The target, a bacterial tautomerase, had the sequence: MPYVNIQITREGATTAQKAELIRRTTTMLEEVLNKNPATTFVVIQEIDTDDWGVGGETVTVRRARDAQA

The starting design, an 82-residue minibinder, had the sequence: DDDDDDDDVDFQINIPYDPELGDVFVYYTANDGSGAYYILKDDTYYAIDANGNIVPAAPDAEASPIARLLARLARAVLEILQ

Co-folded model of the target and the binder:
């Protein structure tokens, strides 16, 4: 029973984009590993940029730095 | 015939994606406690070796079915969310 968790920063991903991610992930698991779609779980978790850290800094801070380049 | 318990949580895949970096990070954990890290960066798929070094991932022809799946999934995340 595969479990897939896709974590993305809150960037304005649409309902259609999330639905497509779920659909394609489920299809790939069926095609490659013969997993039953009915027991394949795909979760999409949107995370505020203040709640996501890279290298000890939030994504919010990192993006402010990139805007200064 | 009756190995339907292979549908227990055989593995978990975690894919943290930050579009600012443009990289897709893939973390795979199998039920047997094994795990692997992969990174899709600039159209190149990398693995993390036993020493923690980032190295090119094995070609598809030599990759396991799981490894091929993870590479396809990382690319799909990028394609859909870009």
């Amino acid at each position: 029973m595969p479990y897939v968790n896709i974590q993305i920063t809150r960037e304005g991903a649409t309902t259609a984009q999330k639905a497509e991610l779920i659909r394609r992930t489920t299809t790939m698991l069926e095609e490659v590993l013969n997993k039953n779609p009915a027991t394949t779980f795909v979760v999409i978790q949107e995370i505020d940029t203040d709640d996501w850290g890279v290298g000890g800094e939030t994504v919010t801070v990192r993006r402010a730095r990139d805007a200064q380049a | 015939d009756d190995d339907d318990d292979d549908d227990d949580v055989d593995f978990q895949i975690n894919i943290p994606y930050d579009p600012e970096l443009g990289d897709v990070f893939v973390y795979y954990t199998a039920n047997d406690g094994s795990g692997a890290y992969y990174i899709l960066k600039d159209d190149t798929y990398y693995a993390i070796d036993a020493n923690g070094n980032i190295v090119p991932a094995a070609p598809d022809a030599e990759a396991s079915p799981i490894a091929r799946l993870l590479a396809r999934l990382a690319r799909a995340v990028l394609e859909i969310l870009q």

The site had two parts. The binder's first strand paired with the target's strand from Y3 to Q7, while the binder's helix covered a hydrophobic surface that included target L21, M28, L29, V32 and L33. Salt bridges to target R24, E31, K35 and R63 lined the rim. All structures and binding effects described here were computed, and would need confirming by experiment. Swaps always refer to binder residues.

## Variant 1: first strand

V9→F/Q12→Y/I13→W replaced residues that grazed target M1, touched Y3 and touched V4, respectively. The modelled interface deteriorated relative to the start. Binder F9 reached target M1, Y3 and F41, and W13 added target L29, but binder F11 lost target P2 and L33. The larger rings may have displaced their neighbour.

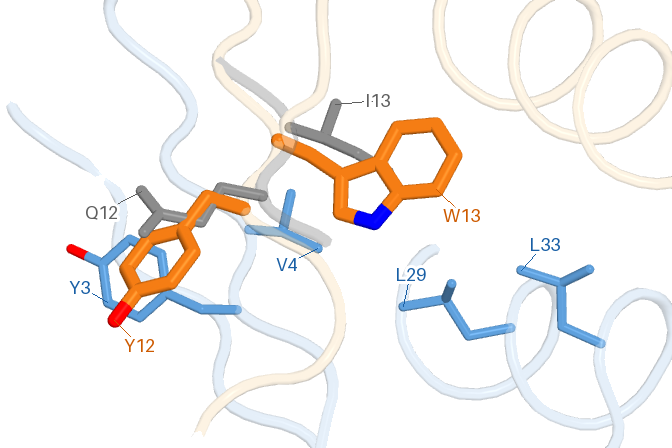
I13→W/Q12→Y near target Y3, V4, L29 and L33, with old side chains gray, new ones orange and target residues blue. Only one of the repeated predictions is pictured each time, with dashes for its possible hydrogen bonds; a bond that most other predictions lack is treated as absent in the text.

## Variant 2: strand and helix

Before F11→Y/P16→T/A76→L, the phenylalanine touched target P2, L29, L33 and K35, the proline touched W52, and the alanine scarcely reached L21, R24 and M28. The combination was predicted to improve binding and became the current lead. Binder L76 now rested against those three helix residues, T16 kept target W52 and hydrogen-bonded to Q7, and Y11 retained target L33 and K35. Fuller packing and the new bond plausibly outweighed the losses, including two other bonds to target Q7, although no swap was tested alone.

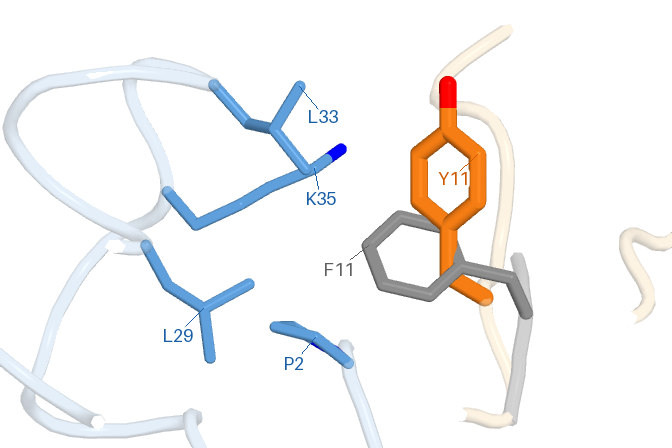
F11→Y beside target P2, L29, L33 and K35.

## Variant 3: strand, loop and helix

T16→M/E20→R/L73→W altered the threonine bonded to target Q7, a glutamate beside R63, and a leucine against T25 and M28. The modelled interface deteriorated sharply. The bond to target Q7 disappeared, and binder R20 faced the like charge of target R63. Binder W73 gained target V4 and I6, but L76 lost target L21, suggesting that the indole shifted the helix.

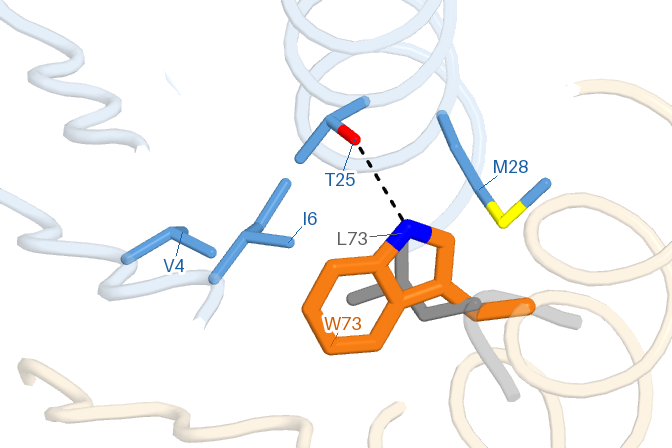
L73→W among target V4, I6, T25 and M28.

## Variant 4: polar side chains

In I15→T/E20→N/I80→N, the first isoleucine had touched target I6, the glutamate R63, and the second isoleucine target Q17, E20 and L21. The set was predicted to be severely damaging. Binder T15 still met target I6, but N20 made only glancing contacts and N80 retained packing only with target L21. Reduced hydrophobic burial was a likely cause.

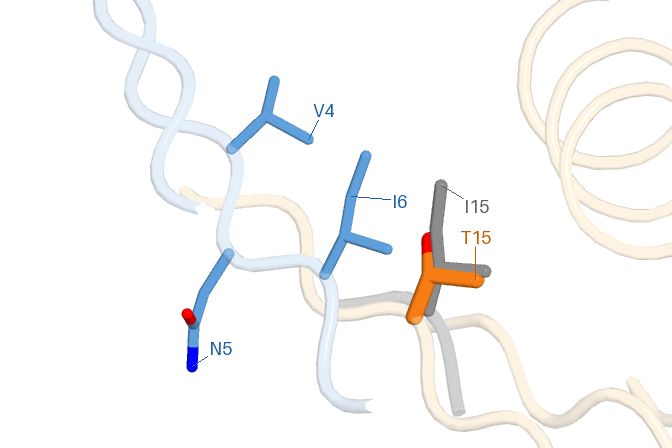
I15→T beside target V4, N5 and I6.

## Variant 5: the periphery

V9→Q/E20→Y/P65→V changed a valine whose backbone bonded to target K35, the glutamate beside R63, and a proline skimming V32 and L33. The swaps were predicted to be harmless but brought no gain, so the current lead stayed. The backbone bond survived, and binder Y20 hydrogen-bonded to target D66, perhaps compensating for leaving R63.

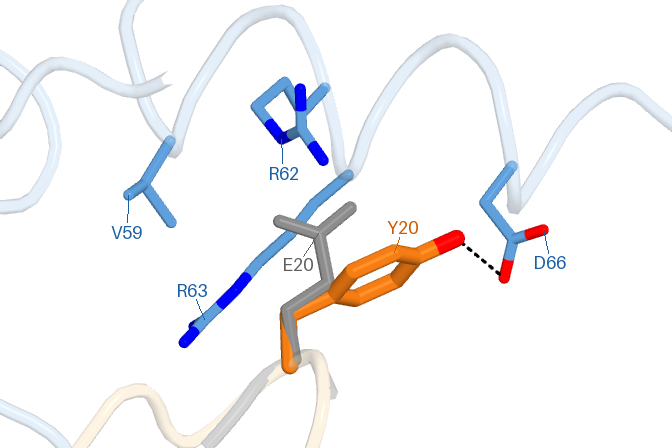
E20→Y near target V59, R62, R63 and D66.

## Variant 6: N-terminus and third strand

D1→G/D4→E/G35→E involved residues without persistent target contacts. The modelled interface improved, and this variant became the current lead. The new residues also stayed clear of the target, but binder D10 gained a backbone hydrogen bond with target M1 and a salt bridge with K35. The effect was presumably indirect; the contacts did not reveal its origin.

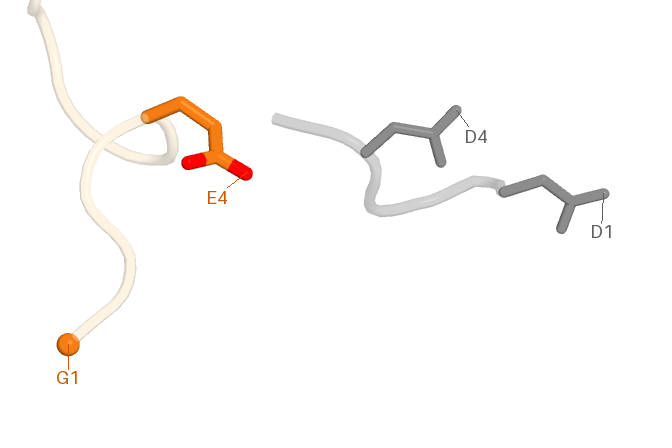
D4→E/D1→G, with the old binder laid onto the new pose and no target residue near enough to draw.

## Variant 7: outlying strands

I39→M/A47→E/P56→A likewise changed residues with no stable hold on the target. They were predicted to impair binding. None made new contacts, yet binder D10 lost its recently gained interactions and T16 lost its bond to target Q7. Why these swaps had that effect remained unclear.

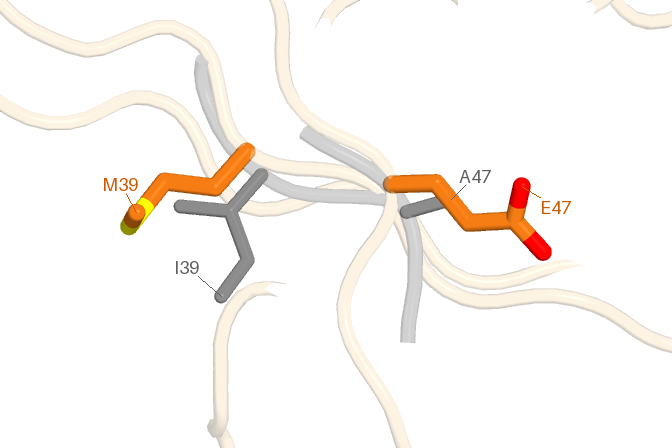
I39→M/A47→E, with no target residue near enough to draw.

## Variant 8: side-chain length

V9→L/I13→V/E20→D modified a valine grazing target M1 and Y3, the isoleucine on V4, and the glutamate, now paired with target R62. This was predicted to be harmful. Binder V13 preserved strand pairing and contact with target V4, while D20 switched its salt bridge to target R63. Valine may have filled its space less completely, though the contacts showed no clear cause.

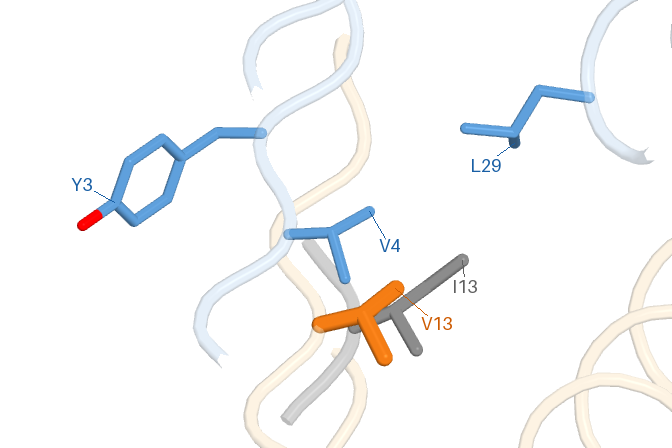
I13→V beside target Y3, V4 and L29.

## Variant 9: entering the strand

D7→F/V9→Y/Y11→D replaced two residues brushing target M1 and the tyrosine lying against P2, L33 and K35. The modelled interface deteriorated. Binder D11 formed a salt bridge with target K35 but lost L33, and neither new ring found substantial contact. A charge pair apparently could not replace aromatic packing.

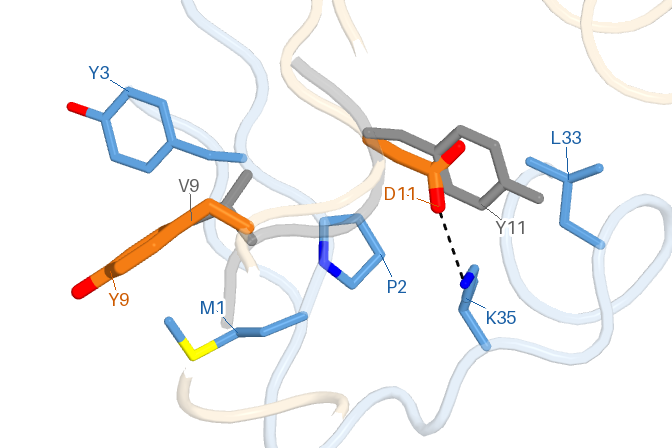
Y11→D/V9→Y near target M1, P2, Y3, L33 and K35.

## Variant 10: strand and helix tip

Before Q12→V/I13→L/L81→M, the three residues grazed target Y3, touched V4 and touched I8, respectively. The swaps were predicted to be damaging. Those contacts persisted and binder M81 added target E11, but Y17 lost target I8, and I80 lost target E20 and its backbone bond to Q17. Altered side-chain shapes may have unsettled neighbouring residues.

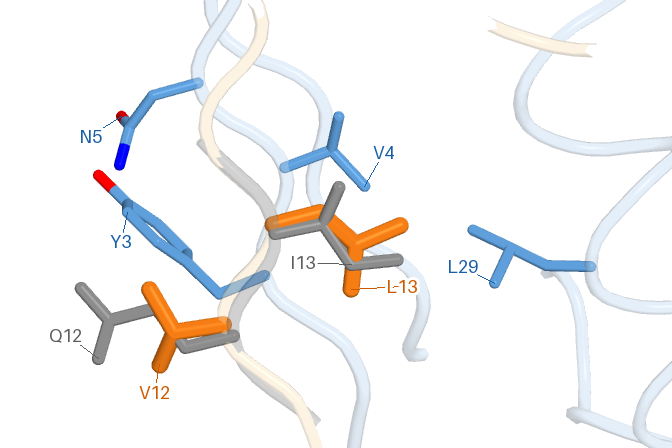
I13→L/Q12→V beside target Y3, V4, N5 and L29.

## Variant 11: leaving the strand

T16→Y/P19→W/E79→K changed the threonine bonded to target Q7, a proline nestled against T9, W52 and V59, and a glutamate paired with R24. The variant was predicted to impair binding. Binder W19 lay against target E11 and A13 instead, while the hydrogen bond to Q7 and salt bridges to R24 and R62 vanished. New bonds to target T9 and R63 seemingly did not compensate.

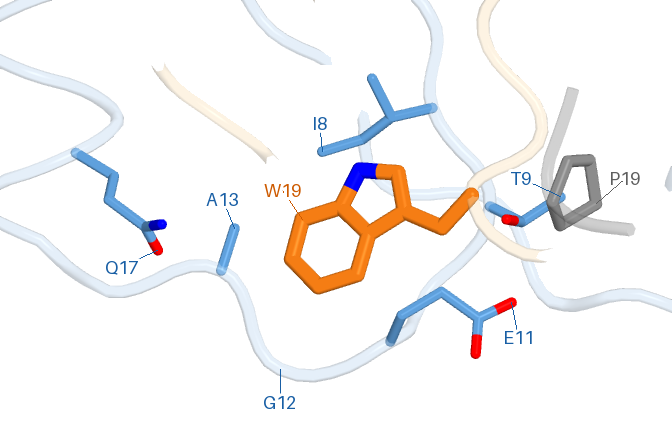
P19→W near target T9, E11 and A13, with the old binder laid onto the new pose.

## Variant 12: loops and helix

In D8→S/E20→D/V77→W, the original residues bonded to the backbone of target M1, paired with R62 and touched I6, respectively. The modelled interface deteriorated greatly. Binder W77 extended to target I8 and L21, but binder Y17 and L81 both lost I8, suggesting crowding. The backbone pairing with target M1 was also lost.

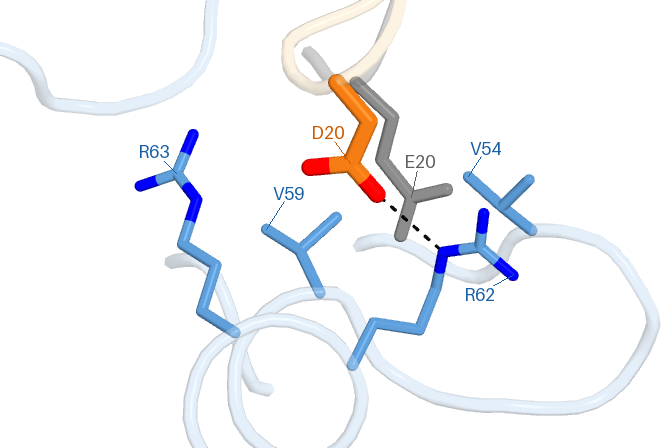
E20→D near target V54, V59, R62 and R63.

## Variant 13: tyrosines at the centre

I13→Y/I15→Y/L73→Y replaced aliphatic residues covering target V4, I6, T25 and M28. The swaps were predicted to be very harmful. No reliable binding arrangement emerged, so contacts could not be assigned. Three bulky, polar-tipped rings probably could not fit this hydrophobic centre.

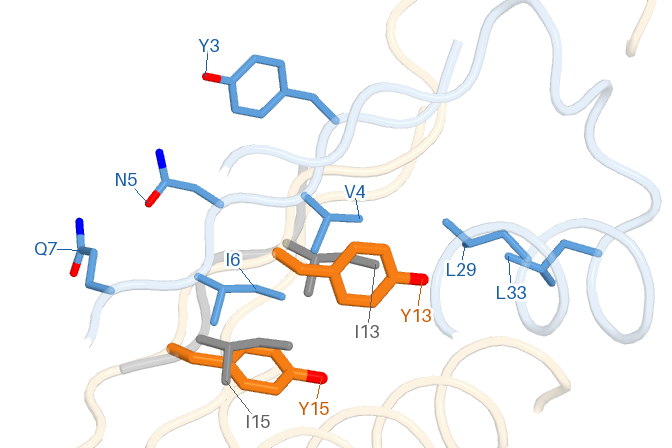
I13→Y/I15→Y near target V4, I6 and L29, with the variant laid onto the earlier design's pose.

## Variant 14: loop and helix face

E20→Y/L73→S/I80→K exchanged the partner of target R62, the leucine on T25 and M28, and the isoleucine against target Q17, E20 and L21. This combination was predicted to impair binding severely. Binder S73 hardly reached target M28, and K80 sat near the like charge of target R24, whose bridge to binder E79 broke. Since E20→Y had been tolerated in variant 5, the helix swaps were the likelier causes.

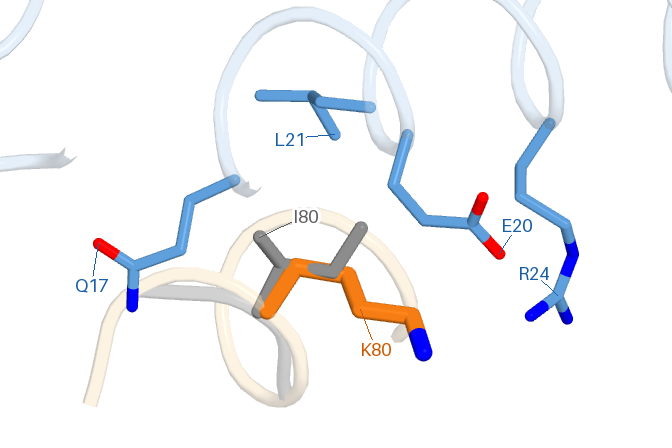
I80→K beside target Q17, E20, L21 and R24.

## Variant 15: tryptophans on the helix

P19→E/L69→W/L73→W changed the proline against target T9, W52 and V59, and two leucines spanning T25, M28, L29, V32 and L33. The modelled interface deteriorated markedly. Binder E19 approached the like charge of target E11. Both tryptophans added contacts, but binder I15 lost target I6 and D10 lost its bridge to target K35, as though bulk on the helix disturbed the adjoining strand.

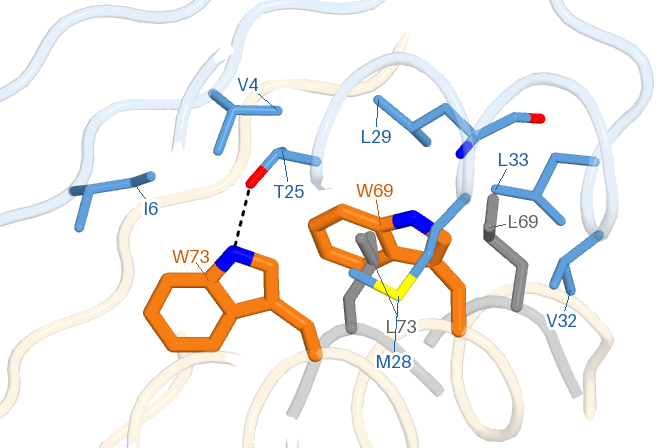
L69→W/L73→W among target I6, T25, M28, L29, V32 and L33.

## Variant 16: central strand and helix

I15→R/L73→F/I80→M replaced residues whose target contacts included I6, M28 and L21, respectively. The set was predicted to be highly damaging, and the binder could not be placed with confidence. Burying arginine beside target I6 was a plausible cause, though inseparable from the other swaps.

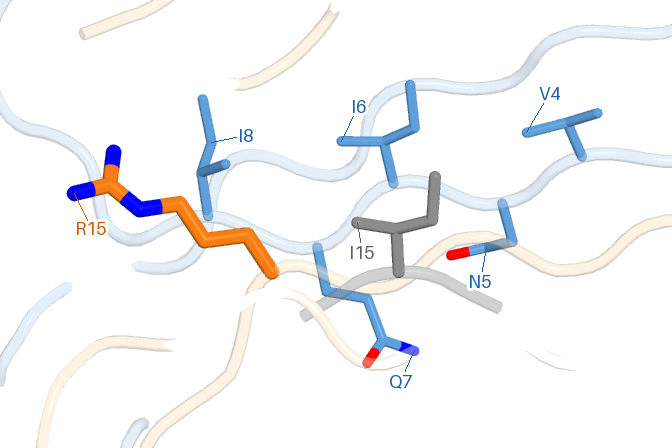
I15→R near target V4, I6 and I8, with the variant laid onto the earlier design's pose.

## The resulting design

Variant 6 was the best overall, carrying D1→G/D4→E/F11→Y/P16→T/G35→E/A76→L. Its sequence was: GDDEDDDDVDYQINITYDPELGDVFVYYTANDGSEAYYILKDDTYYAIDANGNIVPAAPDAEASPIARLLARLARLVLEILQ

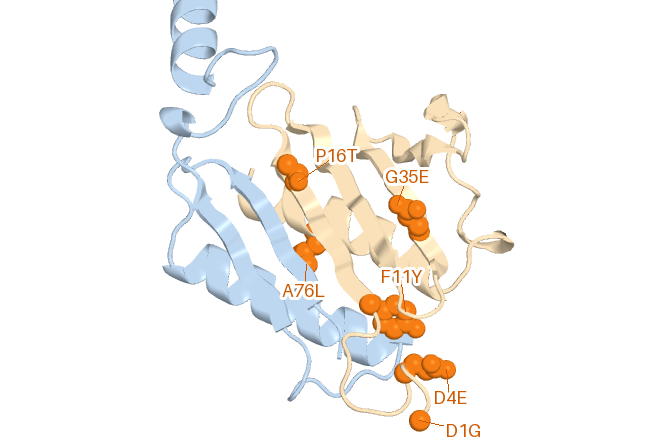
The final complex, with the target pale blue, the binder pale orange and side chains differing from the start as orange spheres.

The predictions favored a binder strand paired with target Y3 to Q7, bearing an aromatic residue at position 11, isoleucines at 13 and 15 over target V4 and I6, and a threonine at 16 bonded to target Q7. On the binder's helix they favored aliphatic side chains, L69, L73, L76, V77, I80 and L81, against the target's hydrophobic surface. At the rim, binder P19 fitted against target W52, while binder D10, E20, R72 and E79 complemented target K35, R62, E31 and R24, respectively.

Because swaps came in groups, individual preferences remained inferences. The predictions nevertheless argued against large rings at binder positions 13, 15, 69, 73 and 77, polar or charged replacements at 15, 73 and 80, and like charges near target E11, R24 or R63. Added contacts from a bulkier side chain repeatedly came with losses among its neighbours.